# Design review: a minibinder for an archaeal DUF116 domain-containing protein

The target was a DUF116 domain-containing protein from Archaea.

Target sequence: MNESDHSSIMRVVKKLAKTKLSSLAIHKLEQIANMVGVEEQELFQLYVQAKNRSMIDSFAATAYNERVVLLPQCLRAKDCPAEIGKYGYECQQCGRCSVAKIMKLTKDLGYKGTFILPGGSLAQKILLELKPKASLGVACAKELILGSYLCEKVGIIGQGVELLKDGCINTVVDLNILKEALNVNVL

Starting binder sequence: MKVYEKENGVMLIVEKPDYVFVGIFEEDSMETLTIDKDNEELFEEGERLAKEYGEEGKEYVKEIRNR

Computed backbone of the complex, before any changes:
């Protein structure tokens, strides 16, 4: 993809990220990728980046105790001892994976809660019941787009941090990127 | 490729060797048309569709038609 085509694709993706989200967002991105001849994953990632940018000032203005963090179950170690509770897996701080470090970081910052989710339906339950002002999700790009739609639908300020693409089992997140995203604050 | 914007949407026009793609992507809809370059009726439809985003897009489709 040449620089002229890349610039045009960025204009399209940024425009879509600024419009009100709909259930068609992934289908639109898939159609655009097919017609232009680029990988869907690239457009999903660009969309997430554009959406993050559009909401970052609002997120930064939100107090930590009004924010939740939604983590995917695939961050859990294979031998994770956690059992599932009302709002997802309950981390036991065993240290076998990055979840314990993330839980400590968010607790030290004063986040409202951090949740380890088996699936997207529990994300909706948490957002509707706890009604945080903002939510930061960790997931693959496609799931982050779905999460952005959910957040917008329920009036919650969203941010997303993409999982590293390697390691479909016990996937990982870049903890430096996640820490930077969690620390964002106007104060 | 060519990109045309409205407040609530975007149109793209992609020329390929044998066809032209016109796609309009808006908040609650998308509309796409593939114009085989040997089909005058599809070019007329494409010009009407592209005009939704202004005369420049319509004229671009017409320019391709007349090559």
């Amino acid at each position: 993809m040449n620089e002229s085509d890349h610039s045009s694709i960025m204009r399209v993706v940024k425009k879509l990220a600024k419009t009100k989200l709909s259930s068609l967002a992934i289908h639109k991105l898939e159609q655009i990728a097919n017609m232009v001849g680029v990988e869907e994953q690239e457009l999903f990632q660009l969309y997430v980046q554009a959406k993050n940018r559009s909401m970052i000032d609002s997120f930064a203005a939100t107090a930590y105790n009004e924010r939740v963090v939604l983590l995917p179950q695939c961050l859990r170690a294979k031998d994770c001892p956690a059992e599932i509770g009302k709002y997802g897996y309950e981390c036991q701080q065993c240290g076998r994976c990055s979840v314990a470090k993330i839980m400590k970081l968010t607790k030290d910052l004063g986040y409202k809660g951090t949740f380890i989710l088996p699936g997207g339906s529990l994300a909706q339950k948490i957002l509707l019941e706890l009604k945080p002002k903002a939510s930061l999700g960790v997931a693959c790009a496609k799931e982050l787009i779905l999460g952005s739609y959910l957040c917008e639908k329920v009036g919650i300020i969203g941010q997303g941090v993409e999982l590293l693409k390697d390691g479909c089992i016990n996937t990982v997140v870049d903890l430096n990127i996640l820490k930077e995203a969690l620390n964002v604050n106007v104060l | 490729m060519k990109v045309y914007e409205k407040e609530n949407g975007v149109m793209l026009i992609v020329e390929k060797p044998d066809y032209v793609f016109v796609g309009i992507f808006e908040e609650d809809s998308m509309e796409t048309l593939t114009i085989d370059k040997d089909n005058e009726e599809l070019f007329e439809e494409g010009e009407r569709l592209a005009k939704e985003y202004g005369e420049e897009g319509k004229e671009y489709v017409k320019e391709i038609r007349n090559r």

All structures and binding effects described here were predicted by computation, not measured in a laboratory.

## E7L+F25R+E27D

The starting design served as the first template. Its Glu7 made a backbone hydrogen bond to target Lys15, and its Phe25 lay against target Lys28, Gln31, Ile32 and Met35. Binder Glu27 touched target Lys20 and made backbone hydrogen bonds to Ser22 and Lys28.

The mutant underperformed in silico and was dropped, with no reliable binding mode predicted. Placing charged arginine on a partly hydrophobic patch was a plausible cause, although the other mutations may have contributed.

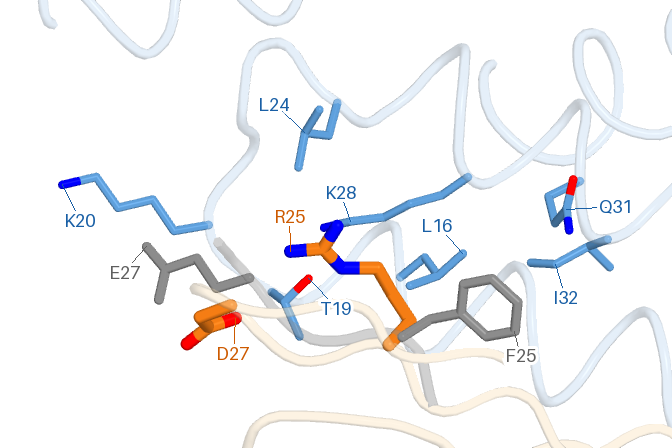
F25R and E27D overlaid on the template's pose near target Lys20, Lys28, Gln31 and Ile32, with old side chains gray, new ones orange and target residues blue. Each close-up shows one of several predicted models, with close polar atoms joined by dashes; some don't hold up in repeat predictions, and the text doesn't count them.

## G23A

Gly23, in the binder's third strand, had no consistent contact with the target.

Alanine was computed to be favorable, and this mutant became the template. The new methyl group met target Met35, probably filling a small gap beside that nonpolar side chain. Binder Asn8, Leu12 and Phe25 also gained contacts with target Lys20, Met35 and Leu16, respectively, while binder Met1 lost touch with target Val36.

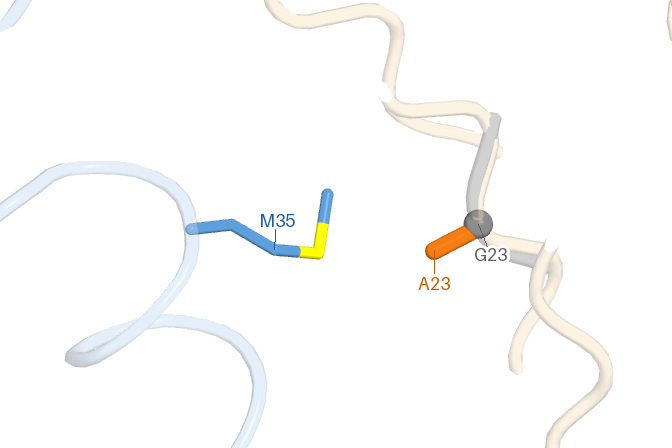
G23A beside target Met35.

## E5A+A23V+S29W

Binder Glu5, in the first strand, formed salt bridges with target Arg11 and Lys15. Binder Ala23 touched target Met35, and Ser29, in the fourth strand, grazed target Leu24 and Lys28.

This combination underperformed badly in silico, and its position on the target was uncertain. Lost charge pairing or crowding by either larger side chain could have been responsible. The template was kept.

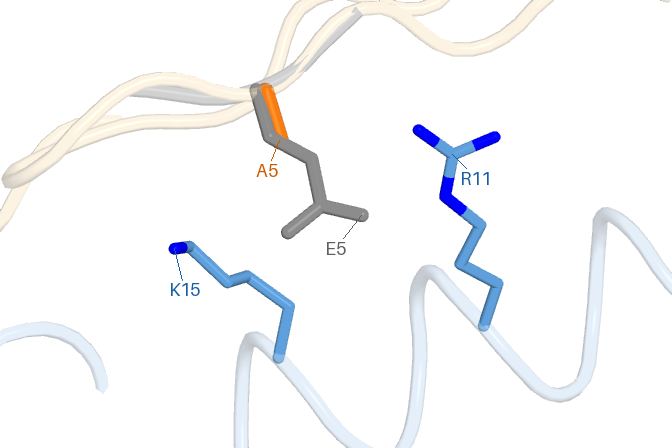
E5A overlaid on the template's pose, with target Arg11 and Lys15.

## V10I+F21P+T32E

In the binder's second strand, Val10 rested on target Val12 and Lys15. Phe21 in its third strand touched target Met35, and Thr32 in its fourth touched target Gln31.

The mutant outperformed the template in silico and replaced it. Ile10 kept valine's contacts and also reached target Leu16 and Leu21, Pro21 stayed against Met35, and Glu32 hydrogen-bonded to Gln31. Binder Val3 and Glu5 lost their packing against target Ser8 and Arg11, respectively, and binder Lys16 lost a hydrogen bond to the backbone of target Val36. Wider hydrophobic coverage and the new polar bond may have outweighed these losses, but no single mutation could be credited.

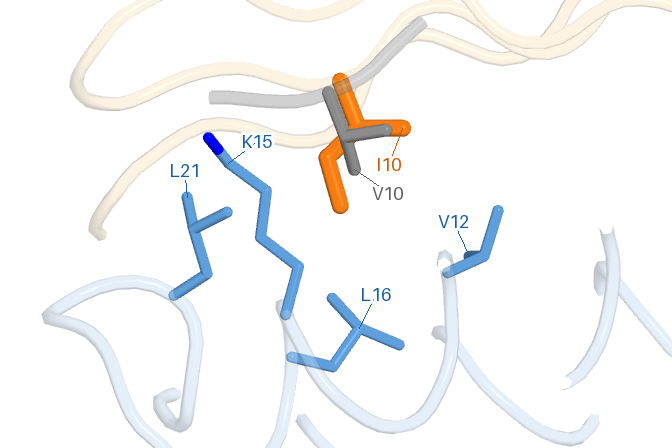
V10I among target Val12, Lys15, Leu16 and Leu21.

## S29N

Binder Ser29 made only glancing contact with target Leu24 and Lys28.

Asparagine was computed to be strongly unfavorable and was rejected. No dependable complex emerged, and serine's sparse contacts did not explain so large an effect. Its small size may have suited the backbone shape where the loop entered the fourth strand.

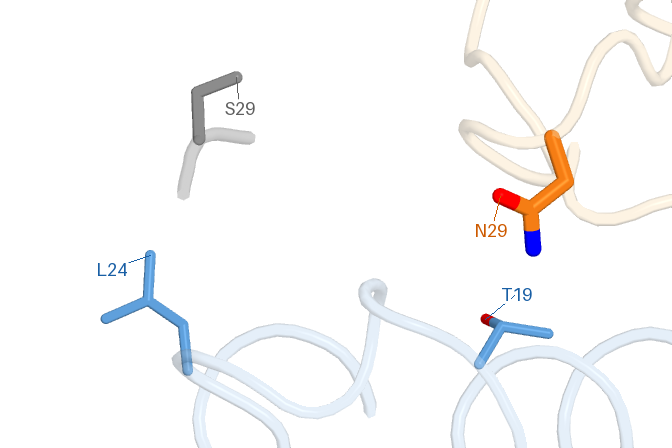
S29N overlaid on the template's pose, with target Thr19 and Leu24.

## I10V+L12V+M30I

Binder Ile10 contacted target Val12, Lys15, Leu16 and Leu21, while Leu12, on the same strand, met target Ile32 and Met35. Binder Met30, in the fourth strand, lay along target His27, Lys28 and Gln31.

Together these mutations were computed to be favorable, and all were carried forward. Val10 retained only target Lys15, binder Val12 touched target Val12 and Met35, and Ile30 kept His27 and Lys28. Binder Glu7 gained a salt bridge to target Lys20, and binder Met1 and Val3 regained target Val36 and Ser8, respectively. Binder Glu27 lost its Lys20 contact, and Glu32 its hydrogen bond to Gln31.

Beta-branched residues suit strands, so Val12 and Ile30 may have steadied the binder's sheet. The reversal at position 10 suggested that isoleucine's extra reach was dispensable.

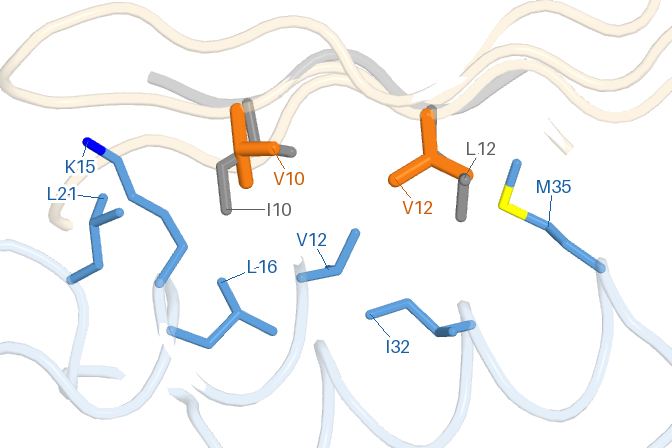
I10V and L12V with target Val12, Lys15, Leu16, Leu21, Ile32 and Met35.

## E7D+V12I+V14F

Binder Glu7 paired with target Lys20 and made a backbone hydrogen bond to Lys15. In the second strand, binder Val12 touched target Val12 and Met35, and Val14 also leaned on Met35.

In silico, the mutant underperformed by a wide margin and was set aside. It could not be placed reliably. Added bulk may have crowded Met35, or the shorter aspartate may have fallen short of Lys20.

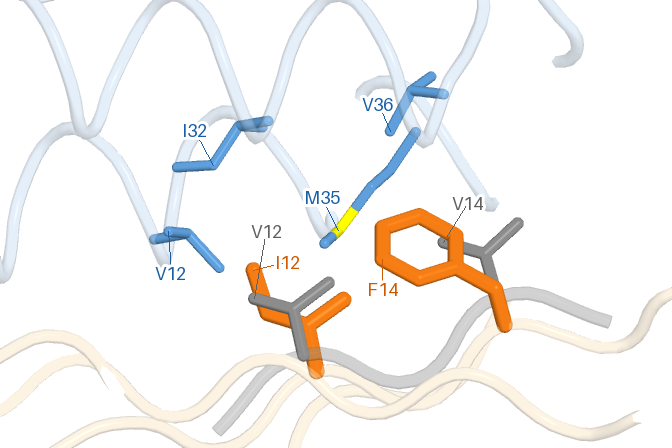
V12I and V14F with target Val12, Ile32, Met35 and Val36.

## E32V

Binder Glu32 sat against target Gln31.

The mutation was computed to be highly unfavorable, with no well-defined complex, so glutamate stayed. Threonine, similar in shape to valine, had been tolerated earlier. That pointed to a need for polarity beside the glutamine amide, even though this template lacked the hydrogen bond.

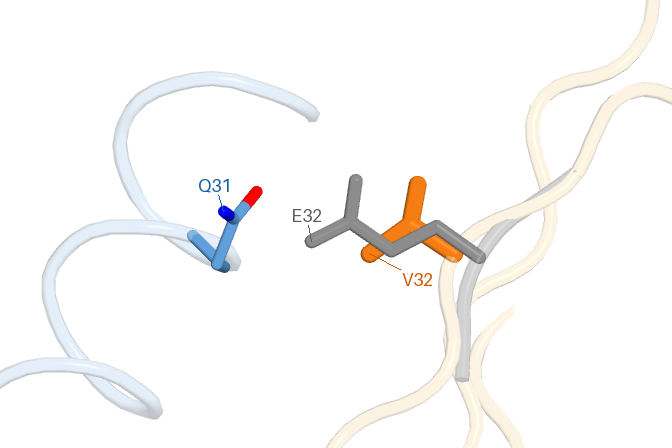
E32V beside target Gln31.

## E5Q+E7G+V10K

Binder Glu5 was paired with target Arg11 and Lys15, and binder Glu7 with target Lys20. Binder Val10 rested against Lys15.

This mutant greatly underperformed in silico and was discarded. Its binding mode was unresolved, but removing acids and adding a lysine opposite a basic patch probably replaced attraction with repulsion.

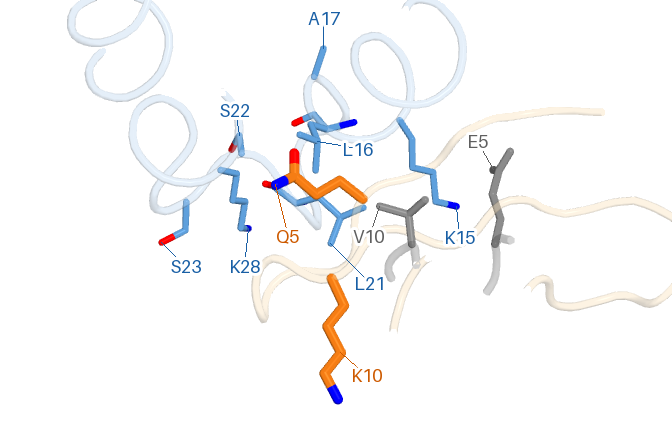
E5Q and V10K overlaid on the template's pose, near target Lys15, Leu16 and Leu21.

## E5R+F25R+D28N

Binder Glu5 bridged target Arg11 and Lys15, while binder Phe25 covered target Leu16, Lys28, Gln31 and Ile32. Asp28, in a binder loop, hydrogen-bonded to target Ser23.

The set was computed to be very unfavorable, leaving the template unchanged. No trustworthy arrangement was predicted. Both arginines would have faced positive target residues, making repulsion a likely cause alongside the loss of the aromatic ring.

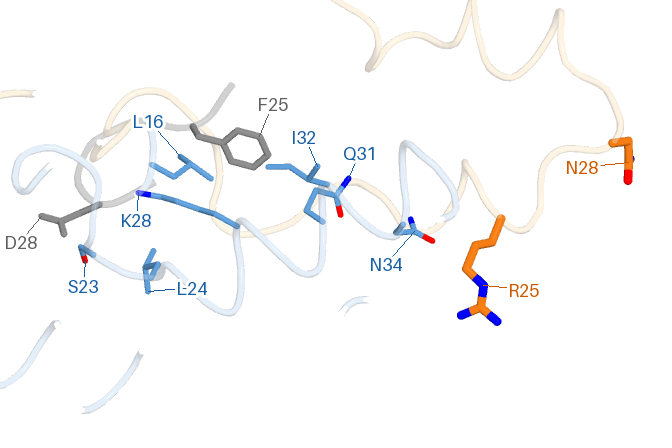
F25R and D28N overlaid on the template's pose, near target Leu16, Ser23, Lys28, Gln31 and Ile32.

## M1N+E5D+G9W

Binder Met1 nestled among target Asp5, Ser8, Ile9 and Val36, with a backbone hydrogen bond to Asp5. Binder Glu5 held its salt bridges, and Gly9, in the second strand, skimmed target Lys15 and Leu21.

The mutant underperformed severely in silico and was not retained. With no clear complex to inspect, possible causes included lost hydrophobic contact at position 1, a shorter acid at 5 and a tryptophan clash at 9.

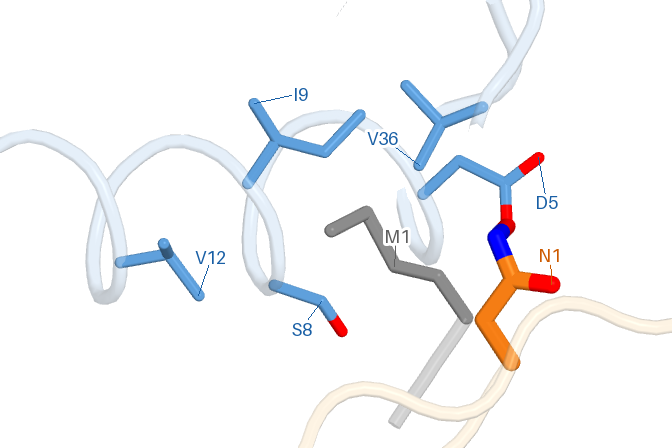
M1N among target Asp5, Ser8, Ile9, Val12 and Val36.

## E5V+V12L+I30N

Binder Glu5 engaged target Arg11 and Lys15, binder Val12 met target Val12 and Met35, and binder Ile30 rested on target His27 and Lys28.

Computed to be strongly unfavorable, this mutant had no settled placement and was dropped. Earlier templates had tolerated Leu12, so losing the acid at 5 or the nonpolar surface at 30 seemed the likelier cause.

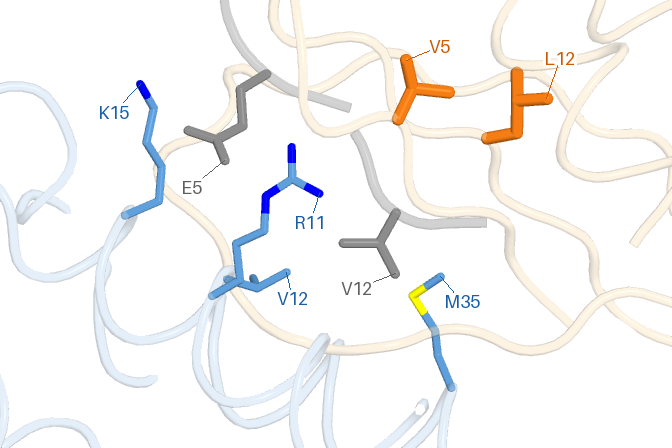
E5V and V12L overlaid on the template's pose, with target Arg11, Val12, Lys15 and Met35.

## K6E+E7D+V12M

Binder Lys6 and Glu7 made backbone hydrogen bonds to target Lys15, and Glu7 also paired with target Lys20. Binder Val12 contacted target Val12 and Met35.

The template stayed, because the mutant heavily underperformed in silico. No convincing complex formed despite the added negative charge near a basic patch. Aspartate's shorter reach or methionine's different shape may have mattered more than net charge.

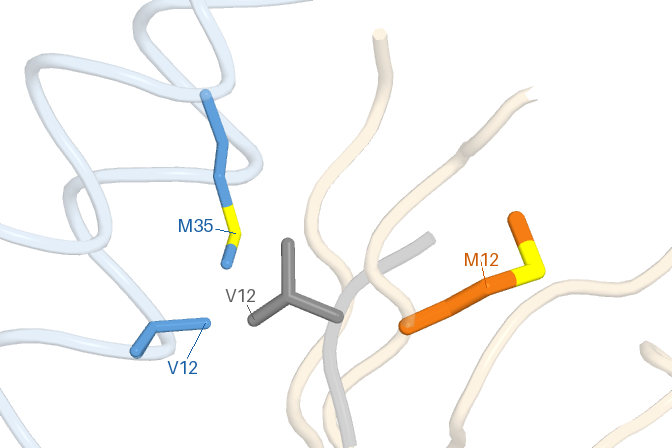
V12M beside target Val12 and Met35.

## D28S

Binder Asp28 formed a hydrogen bond with target Ser23, linking loops of the two proteins.

Serine was computed to be highly unfavorable and was rejected. The bound geometry was uncertain. Although serine can form hydrogen bonds, it may have lacked the reach or charge to hold Ser23 or to shape the binder's loop.

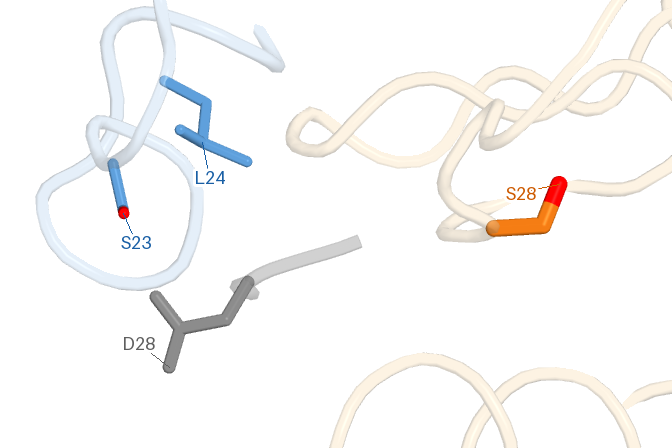
D28S overlaid on the template's pose, with target Ser23 and Leu24.

## N8F+V14Y+I30Q

Asn8, in a binder loop, brushed target Lys20 and Leu21. Binder Val14 touched target Met35, and binder Ile30 lay against target His27 and Lys28.

In silico this mutant underperformed greatly, and it was not adopted. Its placement was unreliable. Tyrosine may have crowded Met35, or glutamine may have weakened nonpolar contact, but the mutations' effects could not be separated.

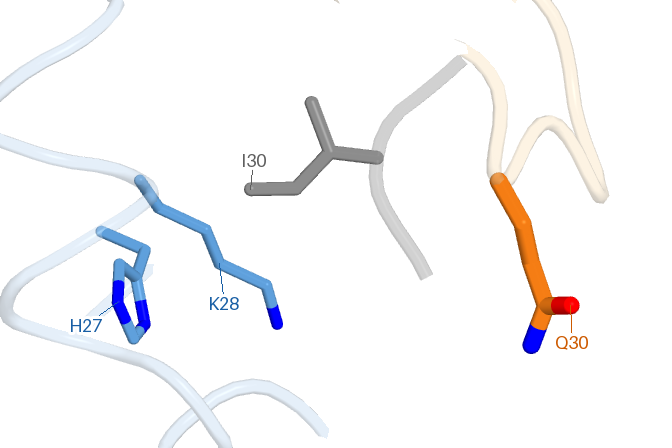
I30Q beside target His27 and Lys28.

## Final design: F21P+G23A+L12V+M30I+T32E

The best design was the template produced by I10V+L12V+M30I, with position 10 back at its original valine. It far outperformed the starting binder in silico, and its interface was predicted with confidence.

Final binder sequence: MKVYEKENGVMVIVEKPDYVPVAIFEEDSIEELTIDKDNEELFEEGERLAKEYGEEGKEYVKEIRNR

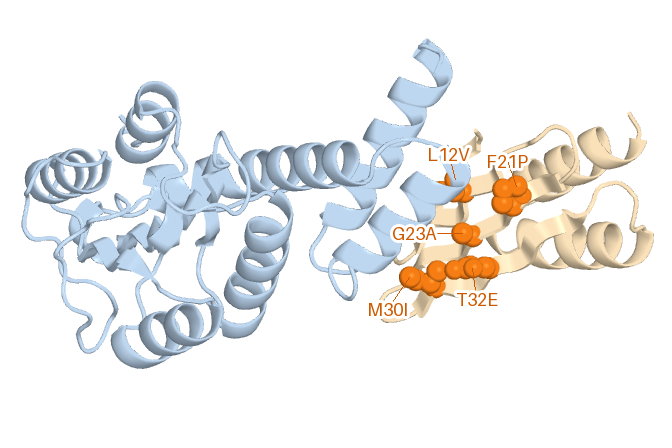
The final complex, with the target pale blue, the binder pale orange and side chains that differ from the start as orange spheres.

## What the predictions favored

The predictions favored a binder sheet presenting compact nonpolar side chains to the target's helices. Binder Val12, Val14, Pro21 and Ala23 surrounded target Met35, and Ala23 was the only gain isolated by a single mutation. Binder Met1, Val3, Val10, Ile30 and the aromatic Phe25 extended this hydrophobic surface.

Around it, the favored pattern placed glutamates at binder positions 5 and 7, facing target Arg11, Lys15 and Lys20. Backbone hydrogen bonds tied binder positions 6 and 7 to target Lys15, and 26 and 27 to target Lys28. Single mutations supported keeping aspartate at 28, serine at 29 and a polar residue at 32, where even modest substitutions carried large predicted penalties.

The changes to avoid appeared to be positive charge at binder positions 5, 10 or 25, shortened or missing acids at 5 and 7, aromatic rings at 14, and polar amides at 30. These warnings were less certain, because each came from mutants carrying several changes.